# Substitutions in an antibody Fv against an acyl carrier protein

The target is an acyl carrier protein from Sporadotrichida.

Target sequence: MVRHDGEYYADPMNVSERFIRLVALHDNVKDPSAVTLKSSFDQLHLNSLDISEILLAAEREFDLEISDDDCESFHSVNDVVEFLVRNFHTK

Starting Fv, numbered sequentially along each chain: VH: EVQLVESGGGLVQPGGSLRLSCAASGFTFSNAYMSWVRQAPGKGLEWVANINRDGSEKYYLDSLKGRFTISRDNAKNSLYLQMNSLRAEDTAVYYCARYRVFVGHRFDPWGQGTLVTVSS VL: DIQMTQSPSSLSASVGDRVTITCRASQGIKIWLAWYQQKPGKAPKLLLYAASRLQSGVPSRFSGSGSGTDFTLTISSLQPEDFATYYCQQGYQPPLTFGQGTKVEIK

The predicted pose of the binder on its target:
């Protein structure tokens, strides 16, 4: 765990672990232990509304907004993690 | 900036055919799901059909299946609705719309619509 | 098929009034509800989606709430440009269905 006085930097591993947990906890994910960065949403048999529930949970977890166009660009767990790492700490 | 412009409406007799077109601009058309939604004069809105990005998946209101065909030409940024065996109850303004599937299925933006009148 | 029922079918109101329109789904649709505004001779315009999310460019006097089967659109202080017909639409499962509309008229 790395700390800086007055600021908290996003650790890519921390973002990965948090988002993978959000995916794994979703009601329609049948095997939570199979979720990795390489997992595609198609491989997890998640439809657009399942993915939407996960992304809304991510908005709450990371206190940010995800645009409709960004939502449509995501195909894998890693796609979202890259977006979160880029956007959670760009400010 | 984003524009959807429908054309091809008009007066047609029952049993006739029409082909509607929708010209899209201001966004990457090949990345968008698309839809037709209709509104009979003085009535509410009724979903007609959806098509995915490459046209490989098409969905229709059950009552229109077999009579209407949605299609797209991504090279021409165009959406189409082929309407066959037209009936009086098909009289409506037909709207072309971008179909959003994330954060709830919905339509944004809409074209201005084109009127189809099916009458003897 | 999921039927969407709006209440009231029409209403008369004055500028500055608080207006509430309700929408009921015949079965649960979670939060996947959209609201549209339509003026005569114009296409519908998306106002809200996911029950409460405001579409870009829509004034903040519009708000939405609800989940499951019961949803509400509220206009906190009605403006002259808000006289129109409003539609709800479930975005949960095909066939995508709309409410019958609520016409808001000037009193």
């Amino acid at each position: 765990m790395v700390r800086h006085d007055g600021e908290y930097y996003a650790d890519p591993m921390n973002v990965s672990e948090r988002f993978i947990r959000l995916v794994a906890l979703h009601d329609n994910v049948k095997d939570p232990s199979a979720v990795t960065l390489k997992s595609s949403f198609d491989q997890l048999h998640l439809n657009s509304l399942d993915i939407s529930e996960i992304l809304l949970a991510a908005e709450r977890e990371f206190d940010l907004e995800i645009s409709d166009d960004d939502c449509e660009s995501f195909h894998s767990v890693n796609d979202v993690v890259e977006f979160l790492v880029r956007n959670f700490h760009t400010k | 900036e984003v524009q959807l412009v429908e054309s091809g409406g008009g007066l047609v007799q029952p049993g006739g055919s029409l082909r509607l077109s929708c010209a899209a601009s201001g966004f990457t058309f090949s990345n968008a799901y698309m839809s037709w939604v209709r509104q009979a004069p003085g009535k509410g809105l009724e979903w007609v059909a959806n098509i995915n990005r490459d046209g490989s998946e098409k969905y229709y209101l059950d009552s229109l299946k077999g009579r209407f065909t949605i299609s797209r030409d991504n090279a021409k940024n165009s959406l189409y609705l082929q309407m066959n065996s037209l009936r009086a109850e098909d009289t409506a303004v037909y709207y072309c719309a971008r179909y959003r599937v994330f954060v709830g299925h919905r339509f944004d933006p809409w074209g201005q619509g084109t009127l189809v009148t099916v009458s003897s | 098929d999921i039927q969407m029922t709006q209440s009231p079918s029409s209403l008369s109101a004055s500028v500055g009034d608080r207006v509430t329109i309700t929408c009921r789904a015949s079965q649960g649709i979670k939060i996947w509800l959209a609201w549209y505004q339509q003026k005569p001779g114009k296409a519908p315009k998306l106002l809200l989606y996911a029950a409460s999310r405001l579409q870009s460019g829509v004034p903040s006097r519009f708000s939405g709430s609800g989940s499951g089967t019961d949803f509400t659109l509220t206009i906190s202080s009605l403006q002259p440009e808000d006289f129109a017909t409003y539609y709800c639409q479930q975005g949960y499962q095909p066939p995508l269905t709309f409410g019958q509309g609520t016409k808001v008229e000037i009193k």

All structures and binding outcomes here are computed predictions, not measurements.

## Heavy H105Y and light W32F

The mutant with heavy H105Y and light W32F is predicted to bind far less avidly than the starting design, our first reference. Heavy Y105, in CDR-H3, keeps histidine's hydrogen bond to target S48 and its packing against L49. Light F32, in CDR-L1, still covers target L49 and S52 but trades L56 for E53, while light Y92 settles against target L49.

The smaller ring at light 32 may cover the target's leucines less well, although either substitution could be responsible. Neither is kept.

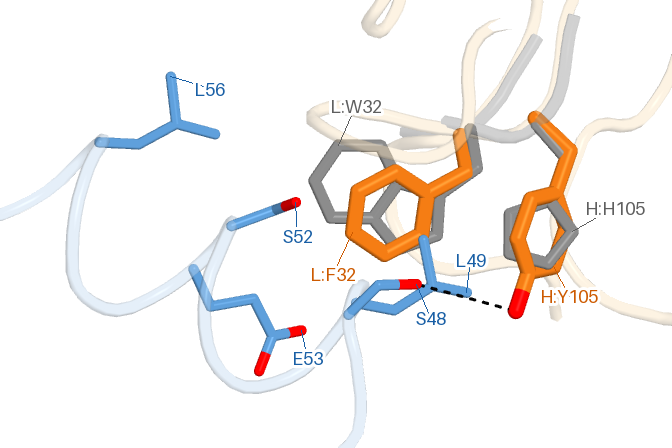
Heavy H105Y and light W32F near target S48, L49, S52 and L56, with old side chains gray, new ones orange and target residues blue. Each close-up shows one of several predicted models, with close polar atoms joined by dashes; some don't hold up in repeat predictions, and the text doesn't count them.

## Heavy V101I and H105D

With heavy V101I and H105D, interaction with the target is expected to be disfavoured. Heavy I101, in CDR-H3, preserves valine's backbone hydrogen bond and packing with target S48. Heavy D105 only grazes target S48 and L49, though light Y92 gains packing on that leucine.

The lost histidine contacts, together with a new negative charge facing an acidic target, make aspartate the likelier cause. The reference stands.

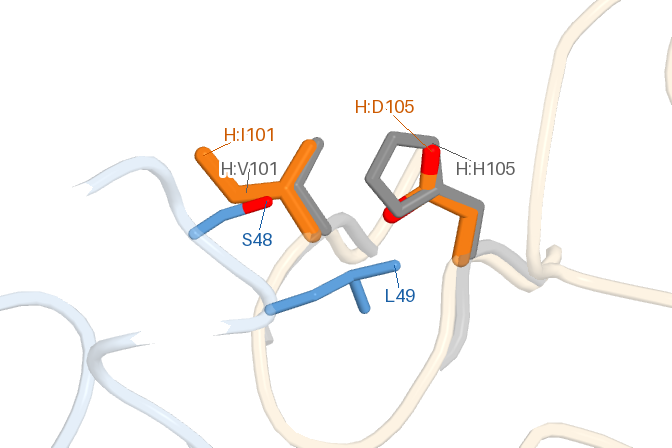
Heavy V101I and H105D beside target S48 and L49.

## Heavy G104I and light Y92M

The predicted interface for heavy G104I with light Y92M is far worse than that of the reference. Both positions, in CDR-H3 and CDR-L3 respectively, merely brush target L49 before and after, and heavy V103 gains packing on target S52.

These contacts do not explain the drop. One possibility is that glycine permits a loop shape that branched isoleucine resists. The pair is discarded.

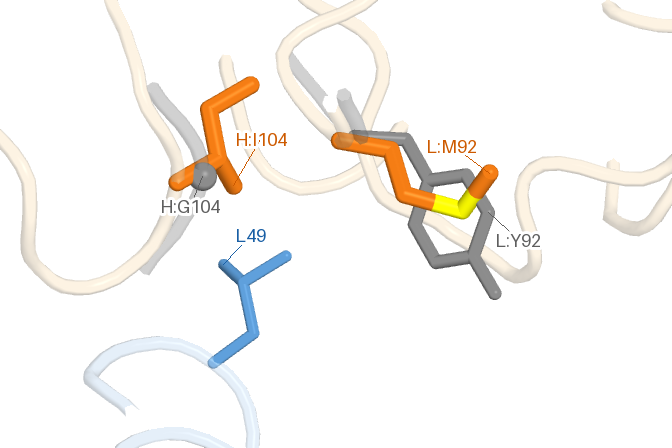
Heavy G104I and light Y92M around target L49.

## Light W32N and Q93V

Per the model, light W32N with Q93V probably impairs recognition severely. Light W32 lies against target L49, S52 and L56 in the reference, whereas light Q93, in CDR-L3, has no stable contact.

The mutant cannot be placed reliably, so its contacts are unknown. Replacing a broad aromatic ring with a small polar amide plausibly removes an important packing surface. Neither substitution is retained.

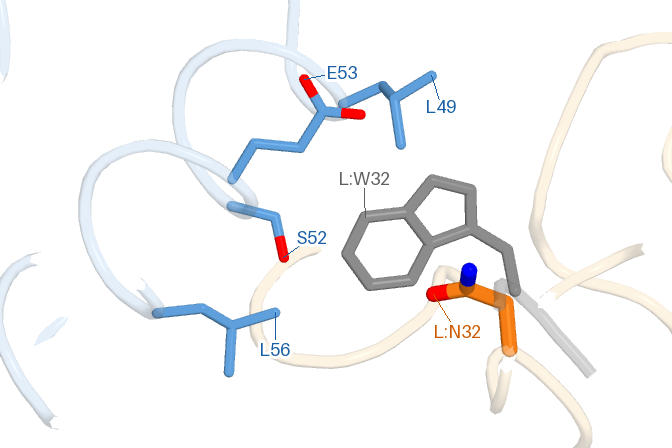
Light W32N with target L49, S52, E53 and L56.

## Heavy R53S

The heavy R53S mutant is predicted to bind about as well as the reference. The CDR-H2 arginine donates a hydrogen bond to the backbone of target E72, while serine makes no lasting contact. Because this substitution comes alone, it suggests that the bond contributes little overall. The reference is unchanged.

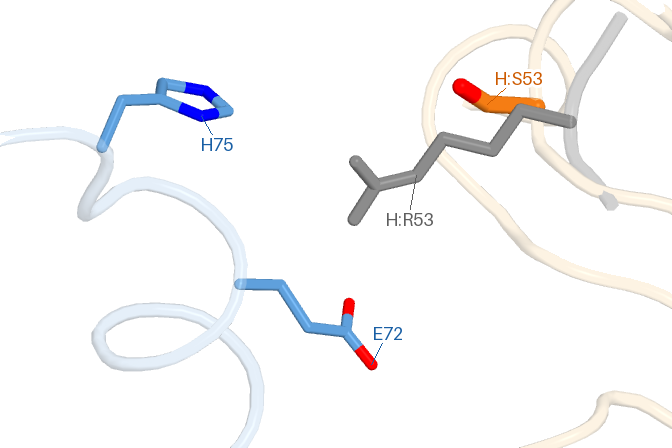
Heavy R53S near target E72 and H75.

## Heavy R106K

With heavy R106K, interaction with the target is expected to be favoured. Lysine keeps this CDR-H3 position's salt bridge to target D68, while heavy R98 loses its bridges to target D69 and E72.

The contacts offer no clear reason for the gain. Lysine's compact charged tip may fit better here, and tallying salt bridges would have been misleading. This mutant becomes the reference.

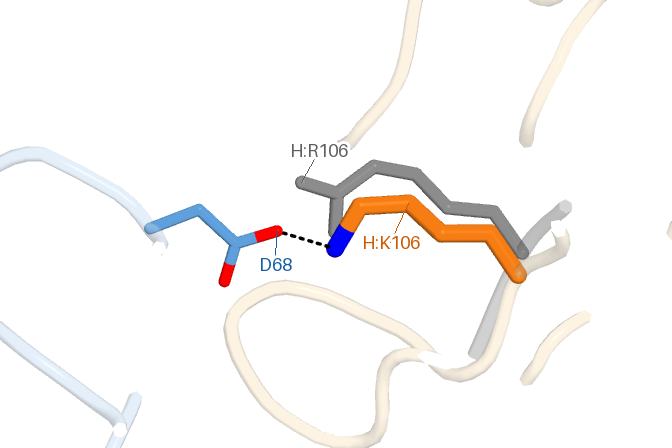
Heavy R106K beside target D68.

## Heavy R53Y and light Y49N

For heavy R53Y with light Y49N, the modelled interface is better than that of the reference. Heavy R53 by now only skims target E72 and H75, and tyrosine finds no steady contact. Light 49, a framework position, has none with either residue.

The gains appear elsewhere: heavy R98 recovers its salt bridge to target E72, heavy V103 meets target L56, and light R53 hydrogen-bonds to the backbone of target I66. This suggests an indirect adjustment of the loops, attributable to neither substitution alone. Both join heavy R106K in the reference.

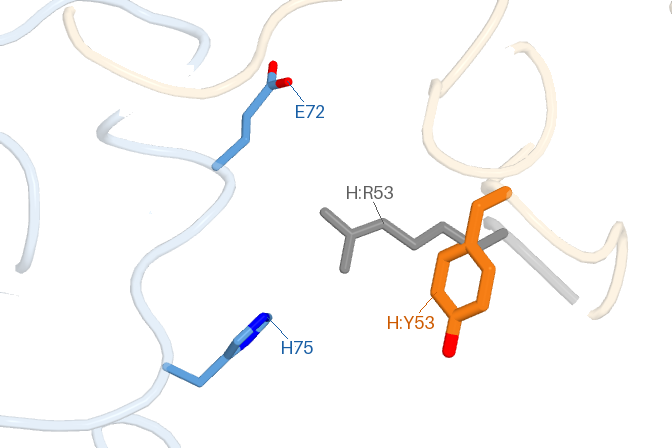
Heavy R53Y near target E72 and H75.

## Light Y92F

Per the model, light Y92F probably leaves recognition intact. Tyrosine and phenylalanine both make only glancing contact with target L49, so the hydroxyl appears dispensable. Removing it brings no clear benefit, and the reference keeps tyrosine.

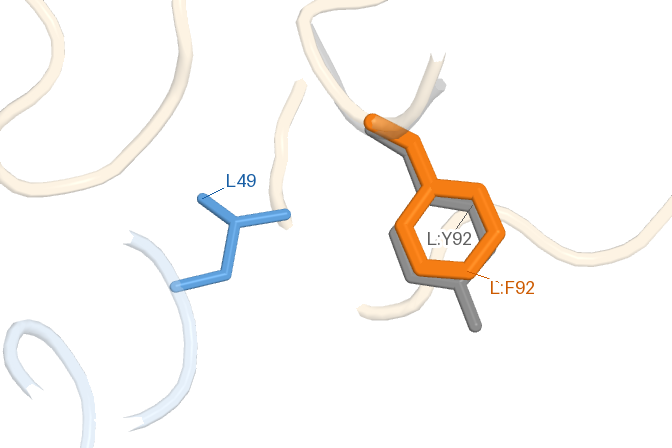
Light Y92F beside target L49.

## Heavy G104Y and light W32Y

The mutant with heavy G104Y and light W32Y is predicted to bind far less avidly than the reference. Where glycine grazes target L49, heavy Y104 packs against target S52 and L56 and forms a backbone hydrogen bond to S52. Light Y32 keeps target L49 and E53, adding a hydrogen bond to the latter, but gives up S52 and L56.

Heavy Y104 thus takes over surface that tryptophan had covered, perhaps at a cost in loop strain or fit. Both substitutions are dropped.

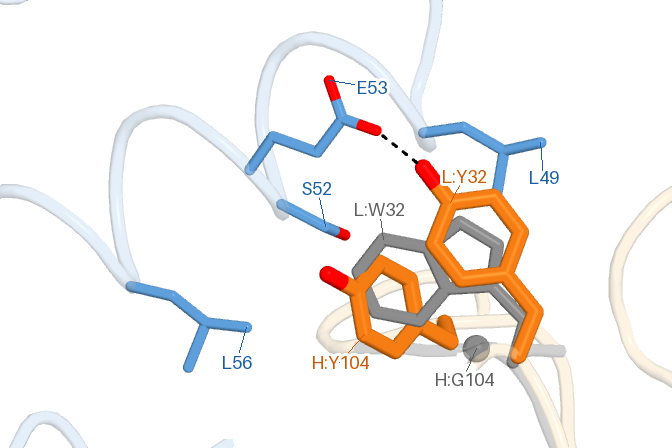
Heavy G104Y and light W32Y with target L49, S52, E53 and L56.

## Heavy R98A and G104R

With heavy R98A and G104R, interaction is expected to be strongly disfavoured. Alanine removes the CDR-H3 salt bridge to target E72. Heavy R104 reaches much farther than glycine, pairing with target E59 and hydrogen-bonding to the backbone of I66, while its own backbone bonds to target S52.

However, the binding pose shifts. Heavy V101, F102 and V103 lose packing on target S48, C71 and L56 respectively, and heavy D108 approaches the like-charged target D68. These costs seem to outweigh the new bonds, and the reference stays.

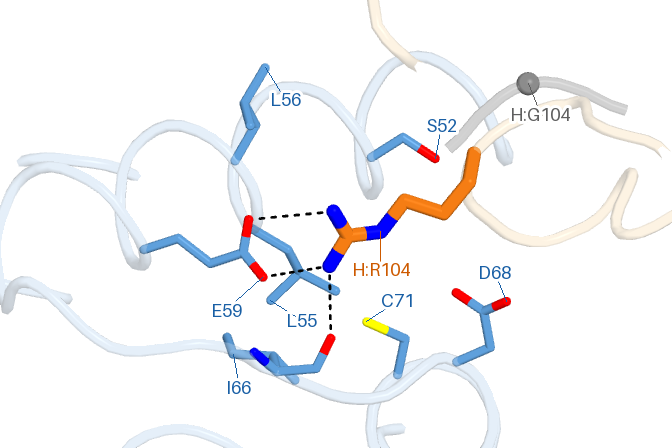
Heavy G104R among target S52, L56, E59, I66 and D68.

## Heavy G104V and light W32M

The computed interface for heavy G104V with light W32M is far worse than that of the reference. Valine lacks even glycine's faint contact with target L49. Methionine retains target L49 but abandons S52, E53 and L56, and heavy H105 also loses its packing on target L49.

A flexible, narrow side chain is probably a poor replacement for tryptophan's flat face, though valine may contribute too. Neither is carried forward.

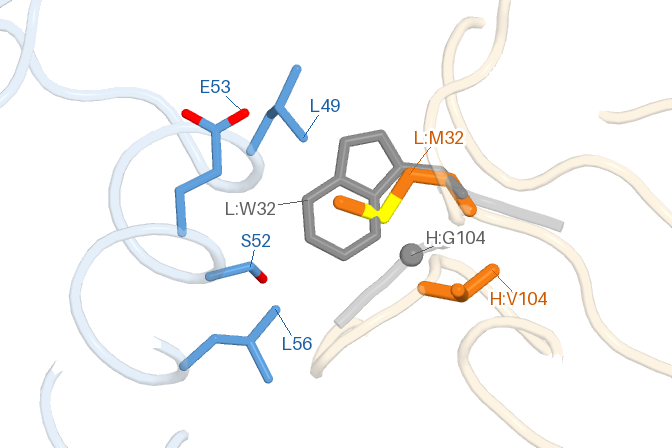
Heavy G104V and light W32M with target L49, S52, E53 and L56.

## Heavy R100K and G104F

Per the model, heavy R100K with G104F probably impairs recognition greatly. In the reference, heavy R100 of CDR-H3 bridges target D69 and E72, and heavy G104 brushes target L49. No dependable pose emerges for the mutant.

Lysine may span the carboxylates less well than arginine's broad guanidinium group, or phenylalanine may crowd the loop. The pair is set aside.

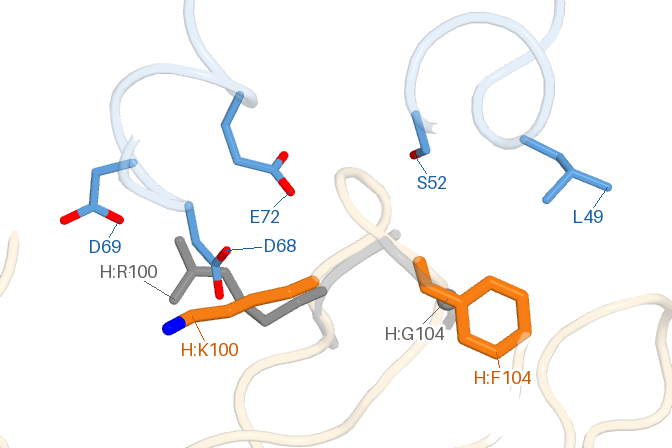
Heavy R100K and G104F with target L49, S52, D69 and E72.

## Heavy F102K and H105N

The heavy F102K and H105N mutant is predicted to bind much less avidly than the reference. Heavy F102, in CDR-H3, rests against target S48, I51, C71 and E72. Lysine keeps all but S48 and adds hydrogen bonds to the backbones of target C71 and F74. Heavy N105 loses histidine's bond to target S48 and scarcely reaches L49.

Heavy R98, R100 and V103 gain contacts with target D69, E72 and C71 respectively, yet these do not compensate. Placing a charge where an aromatic ring fits may be costly, since it must shed water. The reference stands.

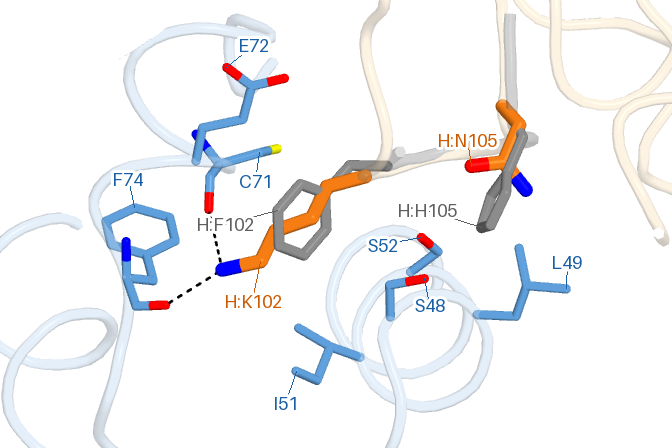
Heavy F102K and H105N with target S48, L49, I51, C71, E72 and F74.

## Heavy G104L and light R53V

With heavy G104L and light R53V, interaction is expected to be heavily disfavoured. Light R53, in CDR-L2, normally pairs with target E59 and bonds to the backbone of I66, while heavy G104 hardly touches the target.

The mutant's placement is uncertain, but valine's side chain can make neither polar interaction, and leucine may disturb CDR-H3. Neither is kept.

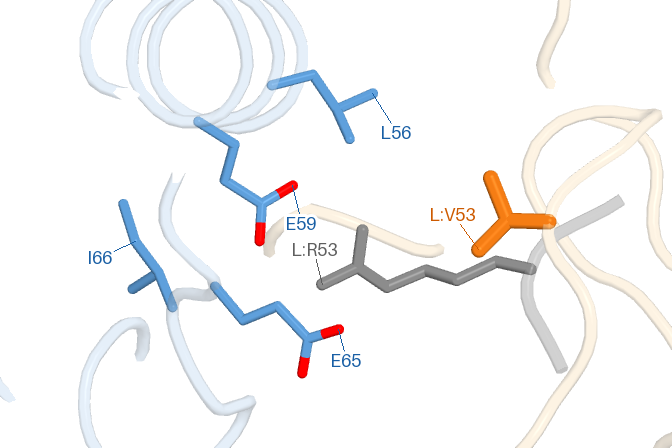
Light R53V near target L56, E59, E65 and I66.

## Heavy V101P and V103F

For heavy V101P with V103F, the predicted interface is better than that of the reference. These CDR-H3 positions keep their backbone hydrogen bonds to target S48 and S52 respectively. Where heavy V103 packs only against target L56, phenylalanine spreads across S52, L55, L56 and C71. Meanwhile, target S48 loses its packing with heavy 101 and its hydrogen bond to heavy H105.

Fuller coverage of a largely hydrophobic patch plausibly drives the gain, and proline may stiffen the loop, but their effects are not separated. Both enter the reference.

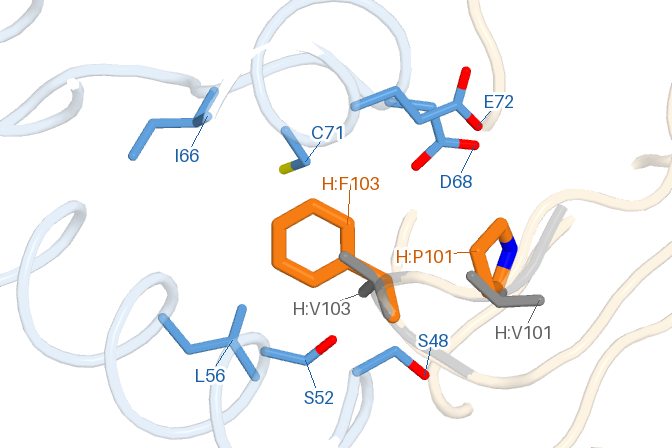
Heavy V101P and V103F with target S48, S52, L56 and C71.

## Heavy F103I and G104L

Per the model, heavy F103I with G104L probably impairs recognition sharply. The substitutions remove the ring covering target S52, L55, L56 and C71, along with the glycine near target L49, and leave no trustworthy pose. Reduced packing and a distorted loop are both plausible causes. The reference is retained.

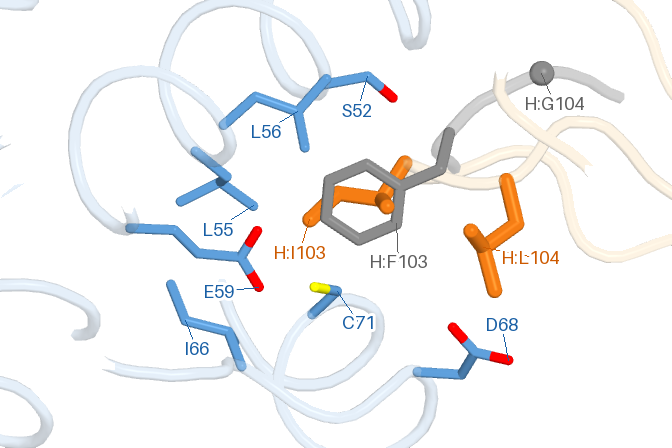
Heavy F103I and G104L with target S52, L55, L56 and C71.

## Heavy H105R

The heavy H105R mutant is predicted to bind about as well as the reference. Both residues lean on target L49, arginine perhaps through its aliphatic stem. Histidine's bond to target S48 is already absent, so there may be little to lose. The reference keeps histidine.

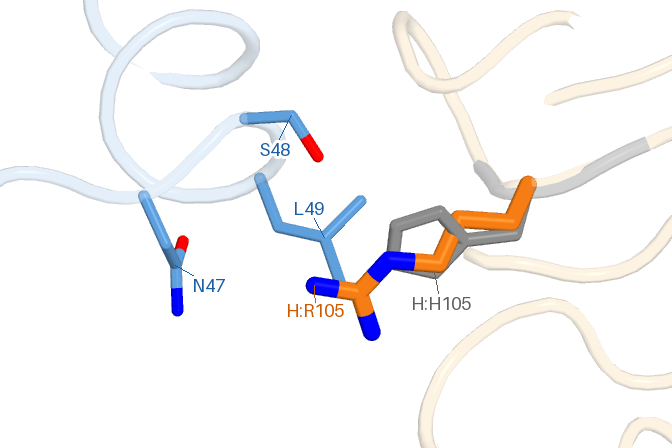
Heavy H105R beside target N47, S48 and L49.

## The resulting design

The best design carries heavy R53Y, V101P, V103F and R106K with light Y49N. It is predicted to bind far better than the start, and its interface is modelled with confidence.

Final sequence: VH: EVQLVESGGGLVQPGGSLRLSCAASGFTFSNAYMSWVRQAPGKGLEWVANINYDGSEKYYLDSLKGRFTISRDNAKNSLYLQMNSLRAEDTAVYYCARYRPFFGHKFDPWGQGTLVTVSS VL: DIQMTQSPSSLSASVGDRVTITCRASQGIKIWLAWYQQKPGKAPKLLLNAASRLQSGVPSRFSGSGSGTDFTLTISSLQPEDFATYYCQQGYQPPLTFGQGTKVEIK

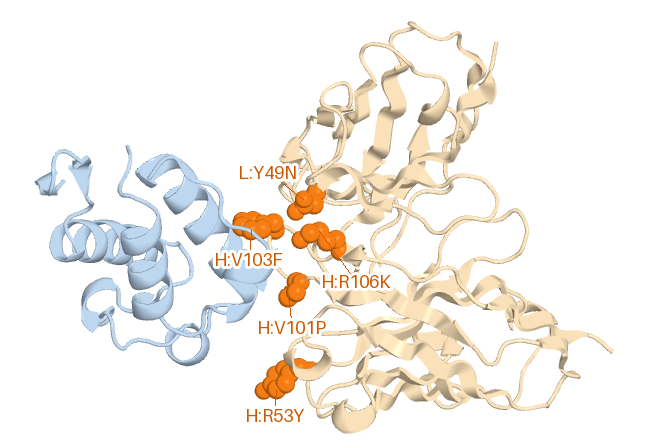
The final complex, with the target pale blue, the binder pale orange and side chains that differ from the start as orange spheres.

## What this target wants from a binder

The predictions favour aromatic side chains on the target's helical surface. Heavy F102 covers target S48, I51, C71 and E72; heavy F103 covers target S52, L55, L56 and C71; and light W32 covers target L49, S52, E53 and L56. Backbone hydrogen bonds tie heavy P101 and F103 to target S48 and S52, while histidine or arginine at heavy 105 rests on target L49.

Around this core, the favoured design meets acidic residues with positive charges: heavy R100 with target D69 and E72, heavy R98 with target E72, heavy K106 with target D68, light K30 with target E53, and light R53 with target E59. Lysine is preferred to arginine at heavy 106. Heavy 53 tolerates serine, and light 92 phenylalanine.

The predictions argue against replacing light W32 or heavy G104, removing the positive charges that form salt bridges, or placing lysine at heavy 102 or aspartate at heavy 105. Each warning rests on paired substitutions, so individual blame remains an inference. Still, every mutant lacking heavy G104 fares far worse, which suggests that a residue with almost no contact can matter by letting its neighbours fit.